Antibody Fv variants against Haemophilus influenzae HI_0719

The target is the RutC family protein HI_0719: MMTQIIHTEKAPAAIGPYVQAVDLGNLVLTSGQIPVNPATGEVPADIVAQARQSLENVKAIIEKAGLTAADIVKTTVFVKDLNDFAAVNAEYERFFKENNHPNFPARSCVEVARLPKDVGLEIEAIAVRK

The starting Fv is: VH: QVQLQESGPGLVKPSETLSLTCTVSGFLDGLIIIHWVRQAPGKGLEWLGVIDVEGNTSYNTPFTSRLTISVDTSKNQFSLKLSSVTAADTAVYYCAREKARAFDHWGQGTLVTVSS VL: EIVLTQSPDFQSVTPKEKVTITCRASQSTDAPVHWYQQKPDQSPKLLIKHTSELASGIPSRFSGSGSGTDFTLTINSLEAEDAATYYCQQLYIQIYTFGQGTKLEIK

Structure prediction before any mutation:
Amino acid sequence: MMTQIIHTEKAPAAIGPYVQAVDLGNLVLTSGQIPVNPATGEVPADIVAQARQSLENVKAIIEKAGLTAADIVKTTVFVKDLNDFAAVNAEYERFFKENNHPNFPARSCVEVARLPKDVGLEIEAIAVRK
Amino acid sequence: QVQLQESGPGLVKPSETLSLTCTVSGFLDGLIIIHWVRQAPGKGLEWLGVIDVEGNTSYNTPFTSRLTISVDTSKNQFSLKLSSVTAADTAVYYCAREKARAFDHWGQGTLVTVSS
Amino acid sequence: EIVLTQSPDFQSVTPKEKVTITCRASQSTDAPVHWYQQKPDQSPKLLIKHTSELASGIPSRFSGSGSGTDFTLTINSLEAEDAATYYCQQLYIQIYTFGQGTKLEIK
Repeated sequence: MMTQIIHTEKAPAAIGPYVQAVDLGNLVLTSGQIPVNPATGEVPADIVAQARQSLENVKAIIEKAGLTAADIVKTTVFVKDLNDFAAVNAEYERFFKENNHPNFPARSCVEVARLPKDVGLEIEAIAVRK
Repeated sequence: QVQLQESGPGLVKPSETLSLTCTVSGFLDGLIIIHWVRQAPGKGLEWLGVIDVEGNTSYNTPFTSRLTISVDTSKNQFSLKLSSVTAADTAVYYCAREKARAFDHWGQGTLVTVSS
Repeated sequence: EIVLTQSPDFQSVTPKEKVTITCRASQSTDAPVHWYQQKPDQSPKLLIKHTSELASGIPSRFSGSGSGTDFTLTINSLEAEDAATYYCQQLYIQIYTFGQGTKLEIK
């Protein structure tokens, strides 16, 4: 099975020993996306805006692979403070509804001690090519 | 105002290690991403590598075996070490801050001469 | 690996003229090109980011365009202070690449 590397300038550049995503043919696995805006290099201060930005970064990577956000079957949401979960969950729901997801992805959401760049959350995803 | 300042020895002997420091000061708008770029006399710009505040690096292909870039976040200092230098490594060395893939702030550069 | 080839390598230009500098990538990507100006004995300065967006403080006589493999920097009415070397730059995957440079001198 040939693994292909996915890269797009519409998501933050990968710095270090990783890629934005790998495409296995039937599966696309993204790196964890911190909420850096790829056009400005900024991280929004608000946790809801961070959730949107991380999801948009994931979406951009998935679209580069020729898929859509509706093809995402699994997400993992890493949060700095699980007290933010209700706010993050509301934005997450809005994002997938806006992207015509037939159902929501399978999901884990966990609190972590610290995230890169001290951001409030990070999201990774798995998508399926039918 | 982000400001970058390169420092280090201006003369290095062949086969030794070139060592430079970039000190970053001024208003920092969140994520710091620092590049090293060099320019041989009369020549163009050559990208060497990049580092973020977490210590993640990417190096230009010809330099992967000789180049180490590191960071001391407590001092906002970013270091470059280039081992086994030759006369071909004589250049002005710049550090530059990246914002969204563009290098929007540059240090003044420091000339390093590799000579016996 | 991407190679960026600029044209021309050197051009002697007259003030008030329109100047066009090209940057050709060795393969097509979805990545934008960024342009830098370097005056003699000075550090490079960001001129155009993301192919067509002026950096802060850059006069409107500068513009950028392009896509795929072909990118251009245009100076619509050259000023004497624009005598400099111009570099294009692109990120592909994890490697940042500069073009070889285009030197502009005033006639």

Binder residues are marked HC (heavy chain) or LC (light chain), and unmarked residues belong to the target. Numbering is sequential along each chain and follows no antibody scheme. All structures and binding effects here are computed predictions, and none is an experimental measurement.

The site is almost entirely loop, comprising His7 to Tyr18, Pro38 to Val43 and Pro116 to Asp118, with Lys64 contributed by a helix. In the starting model, HC Ile33, HC Val50 and HC Asn56 surround Ile15, while HC Thr57, HC Ser58, HC Arg101 and LC Gln94 hydrogen-bond to the backbone of the same loop. Salt bridges join HC Asp52 to Lys117, HC Lys99 to Glu42 and LC Asp30 to Lys64. Each variant is built on and compared with the baseline, the best design so far.

HC E54W, modelled against the target, is a large regression from the baseline. HC Glu54 in CDR-H2 rests against Pro116 and hydrogen-bonds to the Lys117 backbone. With tryptophan there, no reliable complex emerges. A bulky indole plausibly cannot stand in for a carboxylate as a hydrogen-bond acceptor beside this lysine. The starting design stays.

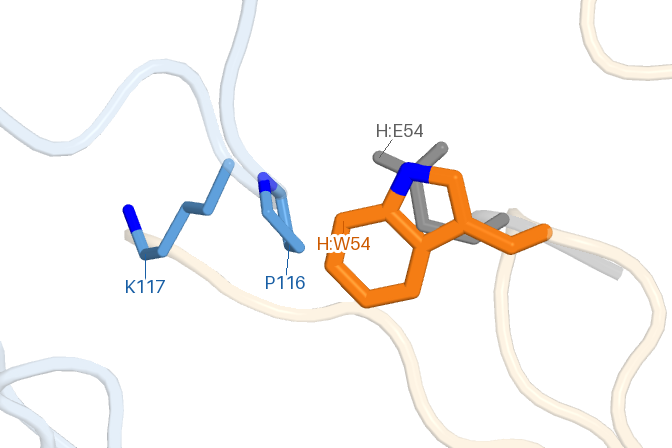
HC E54W beside Pro116 and Lys117, with the old side chain in gray, the new one in orange and target residues in blue. Dashes in these pictures mark polar contacts in a single prediction; a bond that most other predictions lack is treated as absent in the text.

HC V50F/R101N probably impairs binding severely, according to the prediction. In the baseline, HC Val50 touches Ile15, and HC Arg101 lies along Glu9 and Ala13 while hydrogen-bonding to the backbone of Thr8 and Ala11. The variant cannot be placed on the target with confidence. Phenylalanine may crowd Ile15, or asparagine may be too short to reach the backbone, but the two effects cannot be separated. Neither substitution is kept.

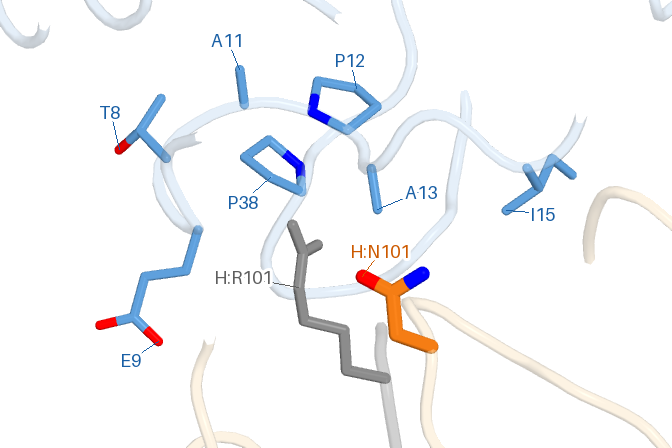
HC R101N with Thr8, Glu9, Ala11, Ala13 and nearby target residues.

The HC G30L/R101K substitutions enhance predicted affinity for the target. HC Gly30 has no persistent contact, whereas leucine reaches Lys117 and Asp118, and neighbouring HC Leu31 now meets Glu42. HC Lys101 keeps the Ala11 backbone bond and the Ala13 contact, exchanges the backbone bond at Thr8 for one at Glu9, and forms a salt bridge with Glu9. The added nonpolar surface, the new charge pair or both could account for the gain. This variant becomes the baseline.

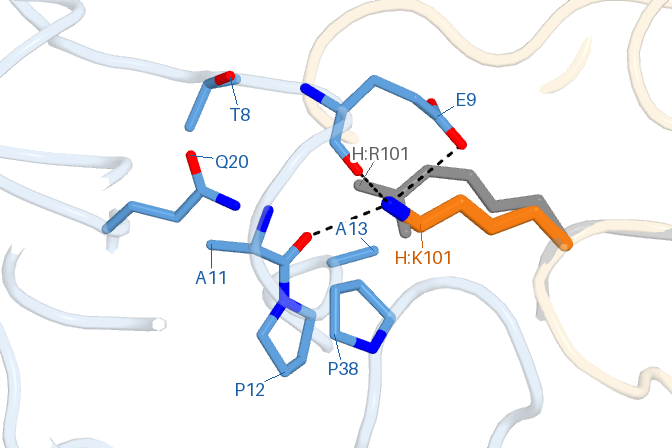
HC R101K with Thr8, Glu9, Ala11, Ala13 and nearby target residues.

In the HC A100G variant, the modelled interaction with the target is preserved at about the same level. HC Ala100 sits against Thr40, while glycine only grazes Pro38 to Gly41. Elsewhere, HC Lys101 gains Pro12, LC Leu91 gains His7 and LC His50 bonds to the Ala39 backbone, but HC Leu30 loses Asp118. These adjustments may offset the missing methyl group. The baseline keeps alanine.

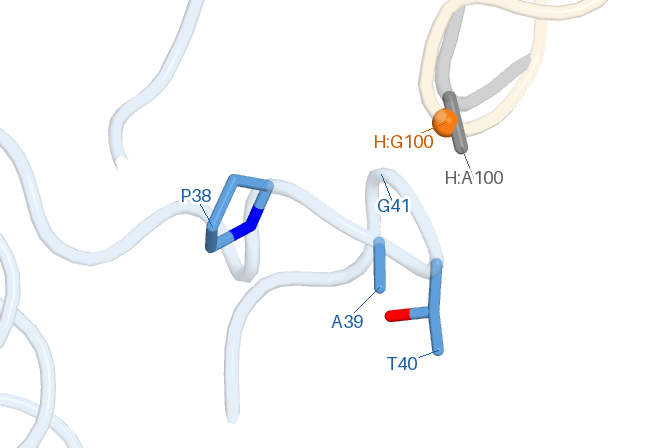
HC A100G beside Pro38, Ala39, Thr40 and Gly41.

LC Y92L/I93H, modelled against the target, falls far below the baseline. Both CDR-L3 positions face His7, which LC Ile93 contacts and LC Tyr92 only brushes. The variant gives no dependable binding geometry. A polar imidazole may be a poor replacement for isoleucine here, or the tyrosine may support the shape of its own loop. The pair is dropped.

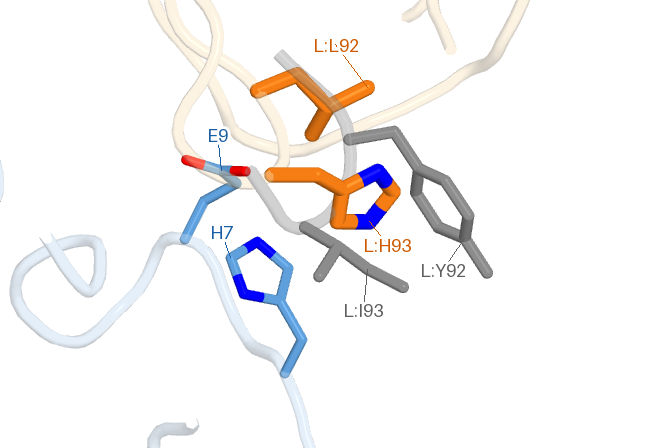
LC Y92L/I93H near His7 and Glu9.

HC T57L/LC Y92T is predicted to impair binding greatly. HC Thr57 pairs with Gly16 through a backbone-to-backbone hydrogen bond, which leucine could in principle retain, and LC Tyr92 has only its marginal contact with His7. The variant yields no trustworthy complex, and the old contacts do not explain why. An effect on loop conformation is possible at either position. The baseline stands.

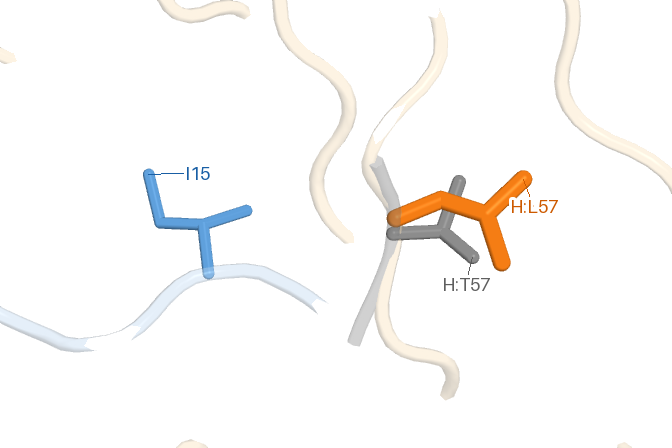
HC T57L near Ile15.

The HC L31D/LC Y92T substitutions sharply reduce computed affinity. HC Leu31 lies among Glu42, Val43 and Lys117, so aspartate would remove a nonpolar contact and put negative charge near Glu42. No convincing arrangement is available to check that reading. LC Y92T is shared with the previous variant and could be responsible as well. Neither is carried forward.

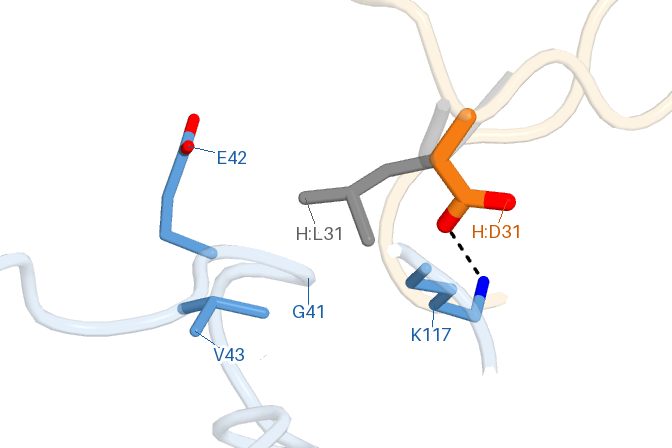
HC L31D with Gly41, Glu42, Val43 and Lys117.

In the HC E54D/K101Y variant, the predicted interaction is roughly preserved. HC Asp54 loses the glutamate's contact with Pro116 but retains the backbone hydrogen bond and salt bridge that the baseline makes with Lys117. HC Tyr101 gives up the Glu9 salt bridge, lies against Glu9 and Ala13, and bonds to the backbone of Ala11 and Ala13. HC Leu30 leaves Lys117, and LC Ile93 shifts from His7 to Ile5. Positive charge at HC position 101 thus appears dispensable, at least in this pairing. The baseline is unchanged.

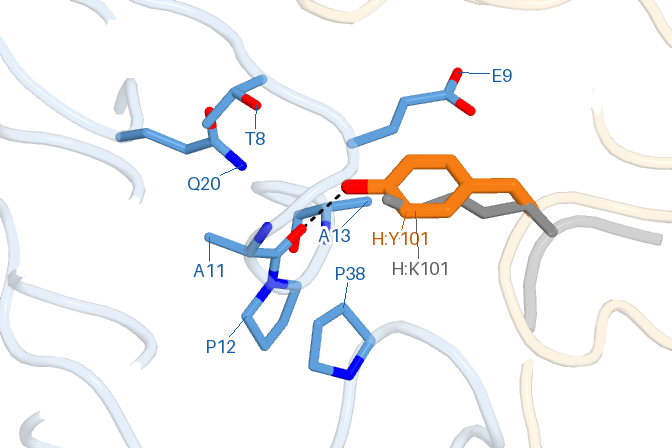
HC K101Y with Glu9, Ala11, Pro12, Ala13 and nearby target residues.

HC E54D/A100S, computed against the target, is a large step back from the baseline. HC Asp54 maintains the interactions with Pro116 and Lys117. HC Ser100 still touches Thr40 and adds hydrogen bonds to the backbone of Ala39 and Thr40. LC Gln94 gains contact with Ala14, but HC Leu30 loses both Lys117 and Asp118. That loss, or the cost of stripping water from a hydroxyl, may outweigh the new bonds. Because HC E54D is tolerated in the previous variant, suspicion leans toward serine, although neither substitution is tested alone. Both are discarded.

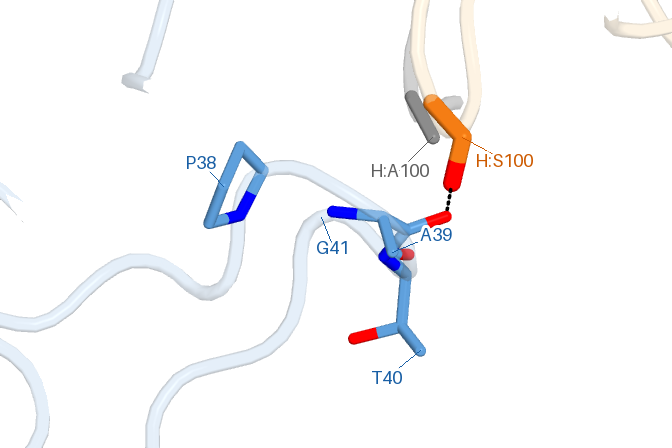
HC A100S beside Pro38, Ala39, Thr40 and Gly41.

HC D52Q/LC P32D is expected to impair binding. HC Gln52 touches Ile15 and no longer makes the aspartate's salt bridge with Lys117. LC Asp32 contacts Glu9 as proline does, but brings a like charge close to it. HC Leu30 also loses Lys117 and Asp118, and HC Leu31 loses Glu42, while new contacts form with Thr8, Pro12 and Gly16. Both substitutions look electrostatically unfavorable, and their shares of the loss are unknown. The baseline holds.

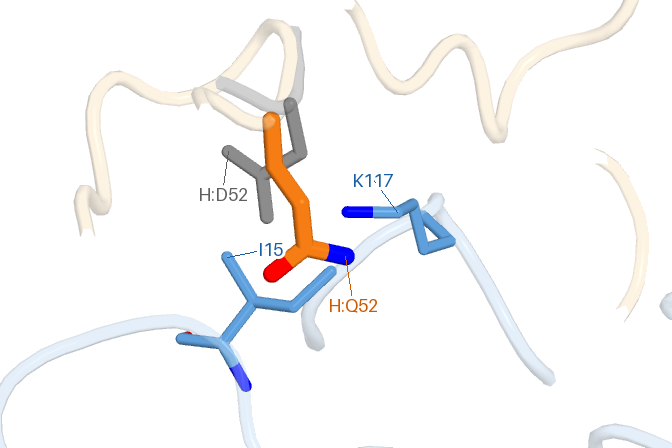
HC D52Q with Ile15 and Lys117.

The HC L30Y substitution reduces predicted affinity. Leucine spans Lys117 and Asp118, whereas tyrosine meets only Lys117. A new contact between LC Gln94 and Ala14 evidently does not compensate. The branched aliphatic side chain seems to fit this loop better than a larger, flat ring, and leucine stays.

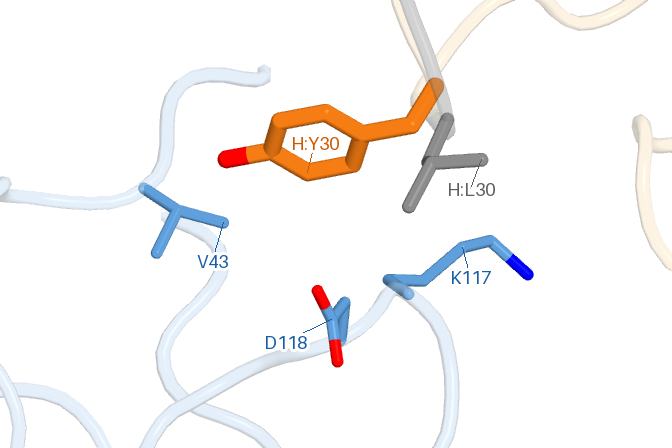
HC L30Y with Val43, Lys117 and Asp118.

In the LC P32A variant, the modelled interaction is strengthened. Alanine touches Glu9 just as proline does, and the difference appears at nearby LC Asp30. That residue settles against Thr8 and Glu9 and hydrogen-bonds to the Glu9 backbone, losing its salt bridge with Lys64 in this model. Removing the proline ring may let CDR-L1 follow the target loop more closely without adding charge beside Glu9. LC P32A joins the baseline.

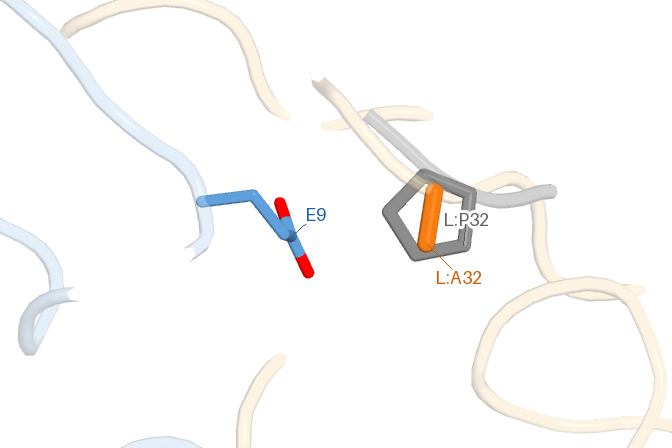
LC P32A beside Glu9.

HC D29S, modelled against the target, shows essentially no change from the baseline. Neither aspartate nor serine holds a lasting target contact. HC Asp29 lies near the like-charged Glu42 in the starting model, but removing its charge brings no evident benefit. Other residues gain contacts with Glu42, Pro12 and His7, while HC Leu30 loses Asp118 and LC Gln94 loses its bond to the Ala14 backbone. Aspartate is retained.

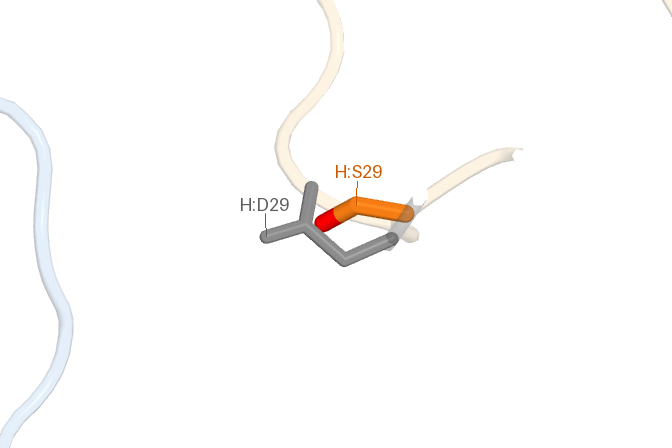
HC D29S, with no target residue close enough to be drawn.

HC A100G, now on the baseline containing LC Ala32, probably makes little difference to predicted binding. Alanine contacts Ala39 and Thr40, and glycine again only skims that loop. LC His50 gains Ala39 and LC Gln94 gains Ala14, while HC Lys101 and LC Leu91 lose Ala13. The matching outcome in two backgrounds suggests that the methyl group contributes little overall. Alanine stays.

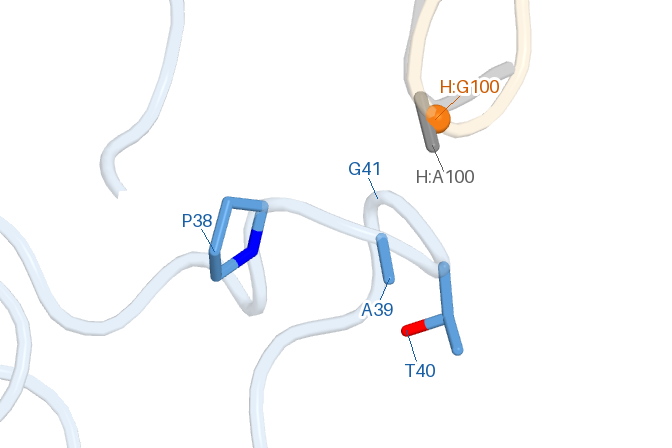
HC A100G with the target loop from Pro38 to Gly41.

The LC I93V/Y96W substitutions slightly enhance computed affinity. LC Val93 gives up the isoleucine's reach to Ile5 but still touches His7 and hydrogen-bonds to it through its own backbone. LC Trp96 rests on Ala13, which tyrosine scarcely reaches. LC Leu91 loses Ala13, LC Tyr92 loses His7, and LC His50 loses a bond to the Ala39 backbone. The larger ring may fill the space by Ala13 better, but the small gain cannot be assigned to either substitution. Both enter the baseline.

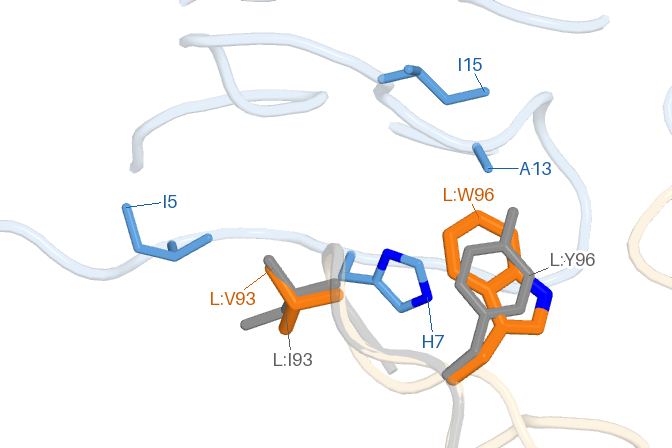
LC I93V/Y96W with Ile5, His7, Ala13 and Ile15.

In the HC K101H/LC V93Q variant, the predicted interaction is weakened. HC His101 keeps the Glu9 backbone bond and the contacts with Glu9 and Ala13, but lacks the lysine's salt bridge and Ala11 bond, as might be expected of a shorter, mostly neutral side chain. LC Gln93 touches His7 without the hydrogen bond. LC Asp30 moves from Thr8 and Glu9 toward Lys64, and new heavy-chain contacts with Lys117 and Gly41 apparently do not make up the difference. Either substitution could be responsible, and neither is kept.

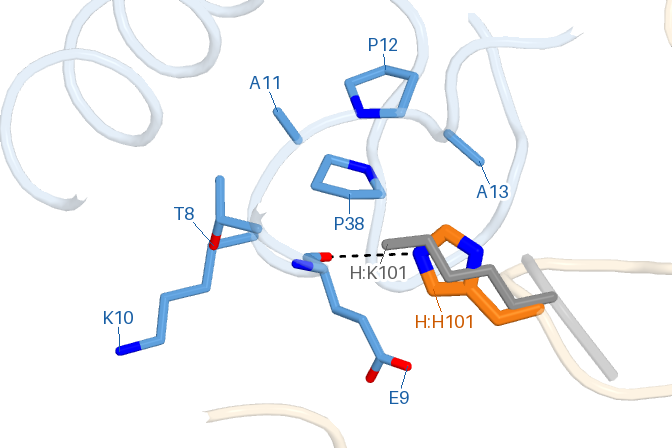
HC K101H with Thr8 to Ala13 and Pro38.

The best design overall carries HC G30L/R101K and LC P32A/I93V/Y96W. It is predicted to bind far better than the starting Fv, and its interface is modelled with confidence.

Its sequence is: VH: QVQLQESGPGLVKPSETLSLTCTVSGFLDLLIIIHWVRQAPGKGLEWLGVIDVEGNTSYNTPFTSRLTISVDTSKNQFSLKLSSVTAADTAVYYCAREKAKAFDHWGQGTLVTVSS VL: EIVLTQSPDFQSVTPKEKVTITCRASQSTDAAVHWYQQKPDQSPKLLIKHTSELASGIPSRFSGSGSGTDFTLTINSLEAEDAATYYCQQLYVQIWTFGQGTKLEIK

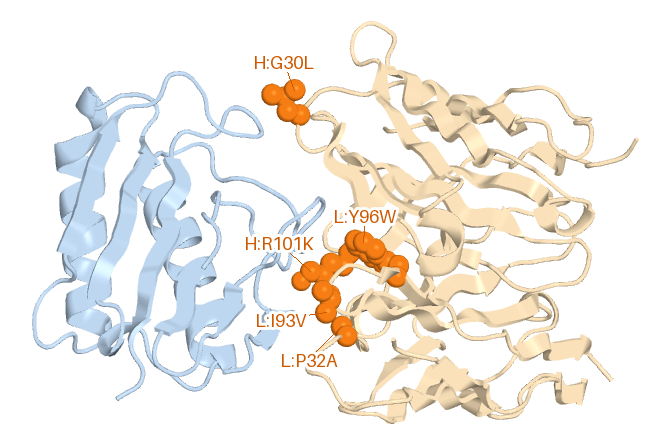
The whole final complex, with the target in pale blue, the binder in pale orange and side chains that differ from the start as orange spheres.

The predictions favor a binder that follows the exposed backbone from His7 to Tyr18. HC position 101 suits a side chain long enough to hydrogen-bond to Ala11. Lysine does so and also pairs with Glu9, while tyrosine is tolerated in one pairing. Alanine is preferred over proline at LC position 32, the only gain traced to a single substitution. An aliphatic residue at LC position 93 against His7 and tryptophan at LC position 96 against Ala13 are supported only jointly. The final model also keeps HC Ile33, HC Val50 and HC Asn56 around Ile15, the backbone bonds from HC Thr57, HC Ser58 and LC Gln94, and the salt bridges to Glu42 and Lys64, although none of these is probed alone.

Around Lys117, the predictions favor carboxylates at HC positions 52 and 54 and leucines at HC positions 30 and 31. HC position 29 accepts serine, and HC position 100 accepts glycine. The clearest things to avoid are tryptophan at HC position 54 and tyrosine at HC position 30. With less certainty, because the evidence comes from paired substitutions, the predictions also disfavor acids at LC position 32 or HC position 31, loss of the HC Asp52 charge, phenylalanine at HC position 50, serine at HC position 100, short side chains at HC position 101, polar ones at LC position 93, and replacement of LC Tyr92 despite its sparse contact with the target.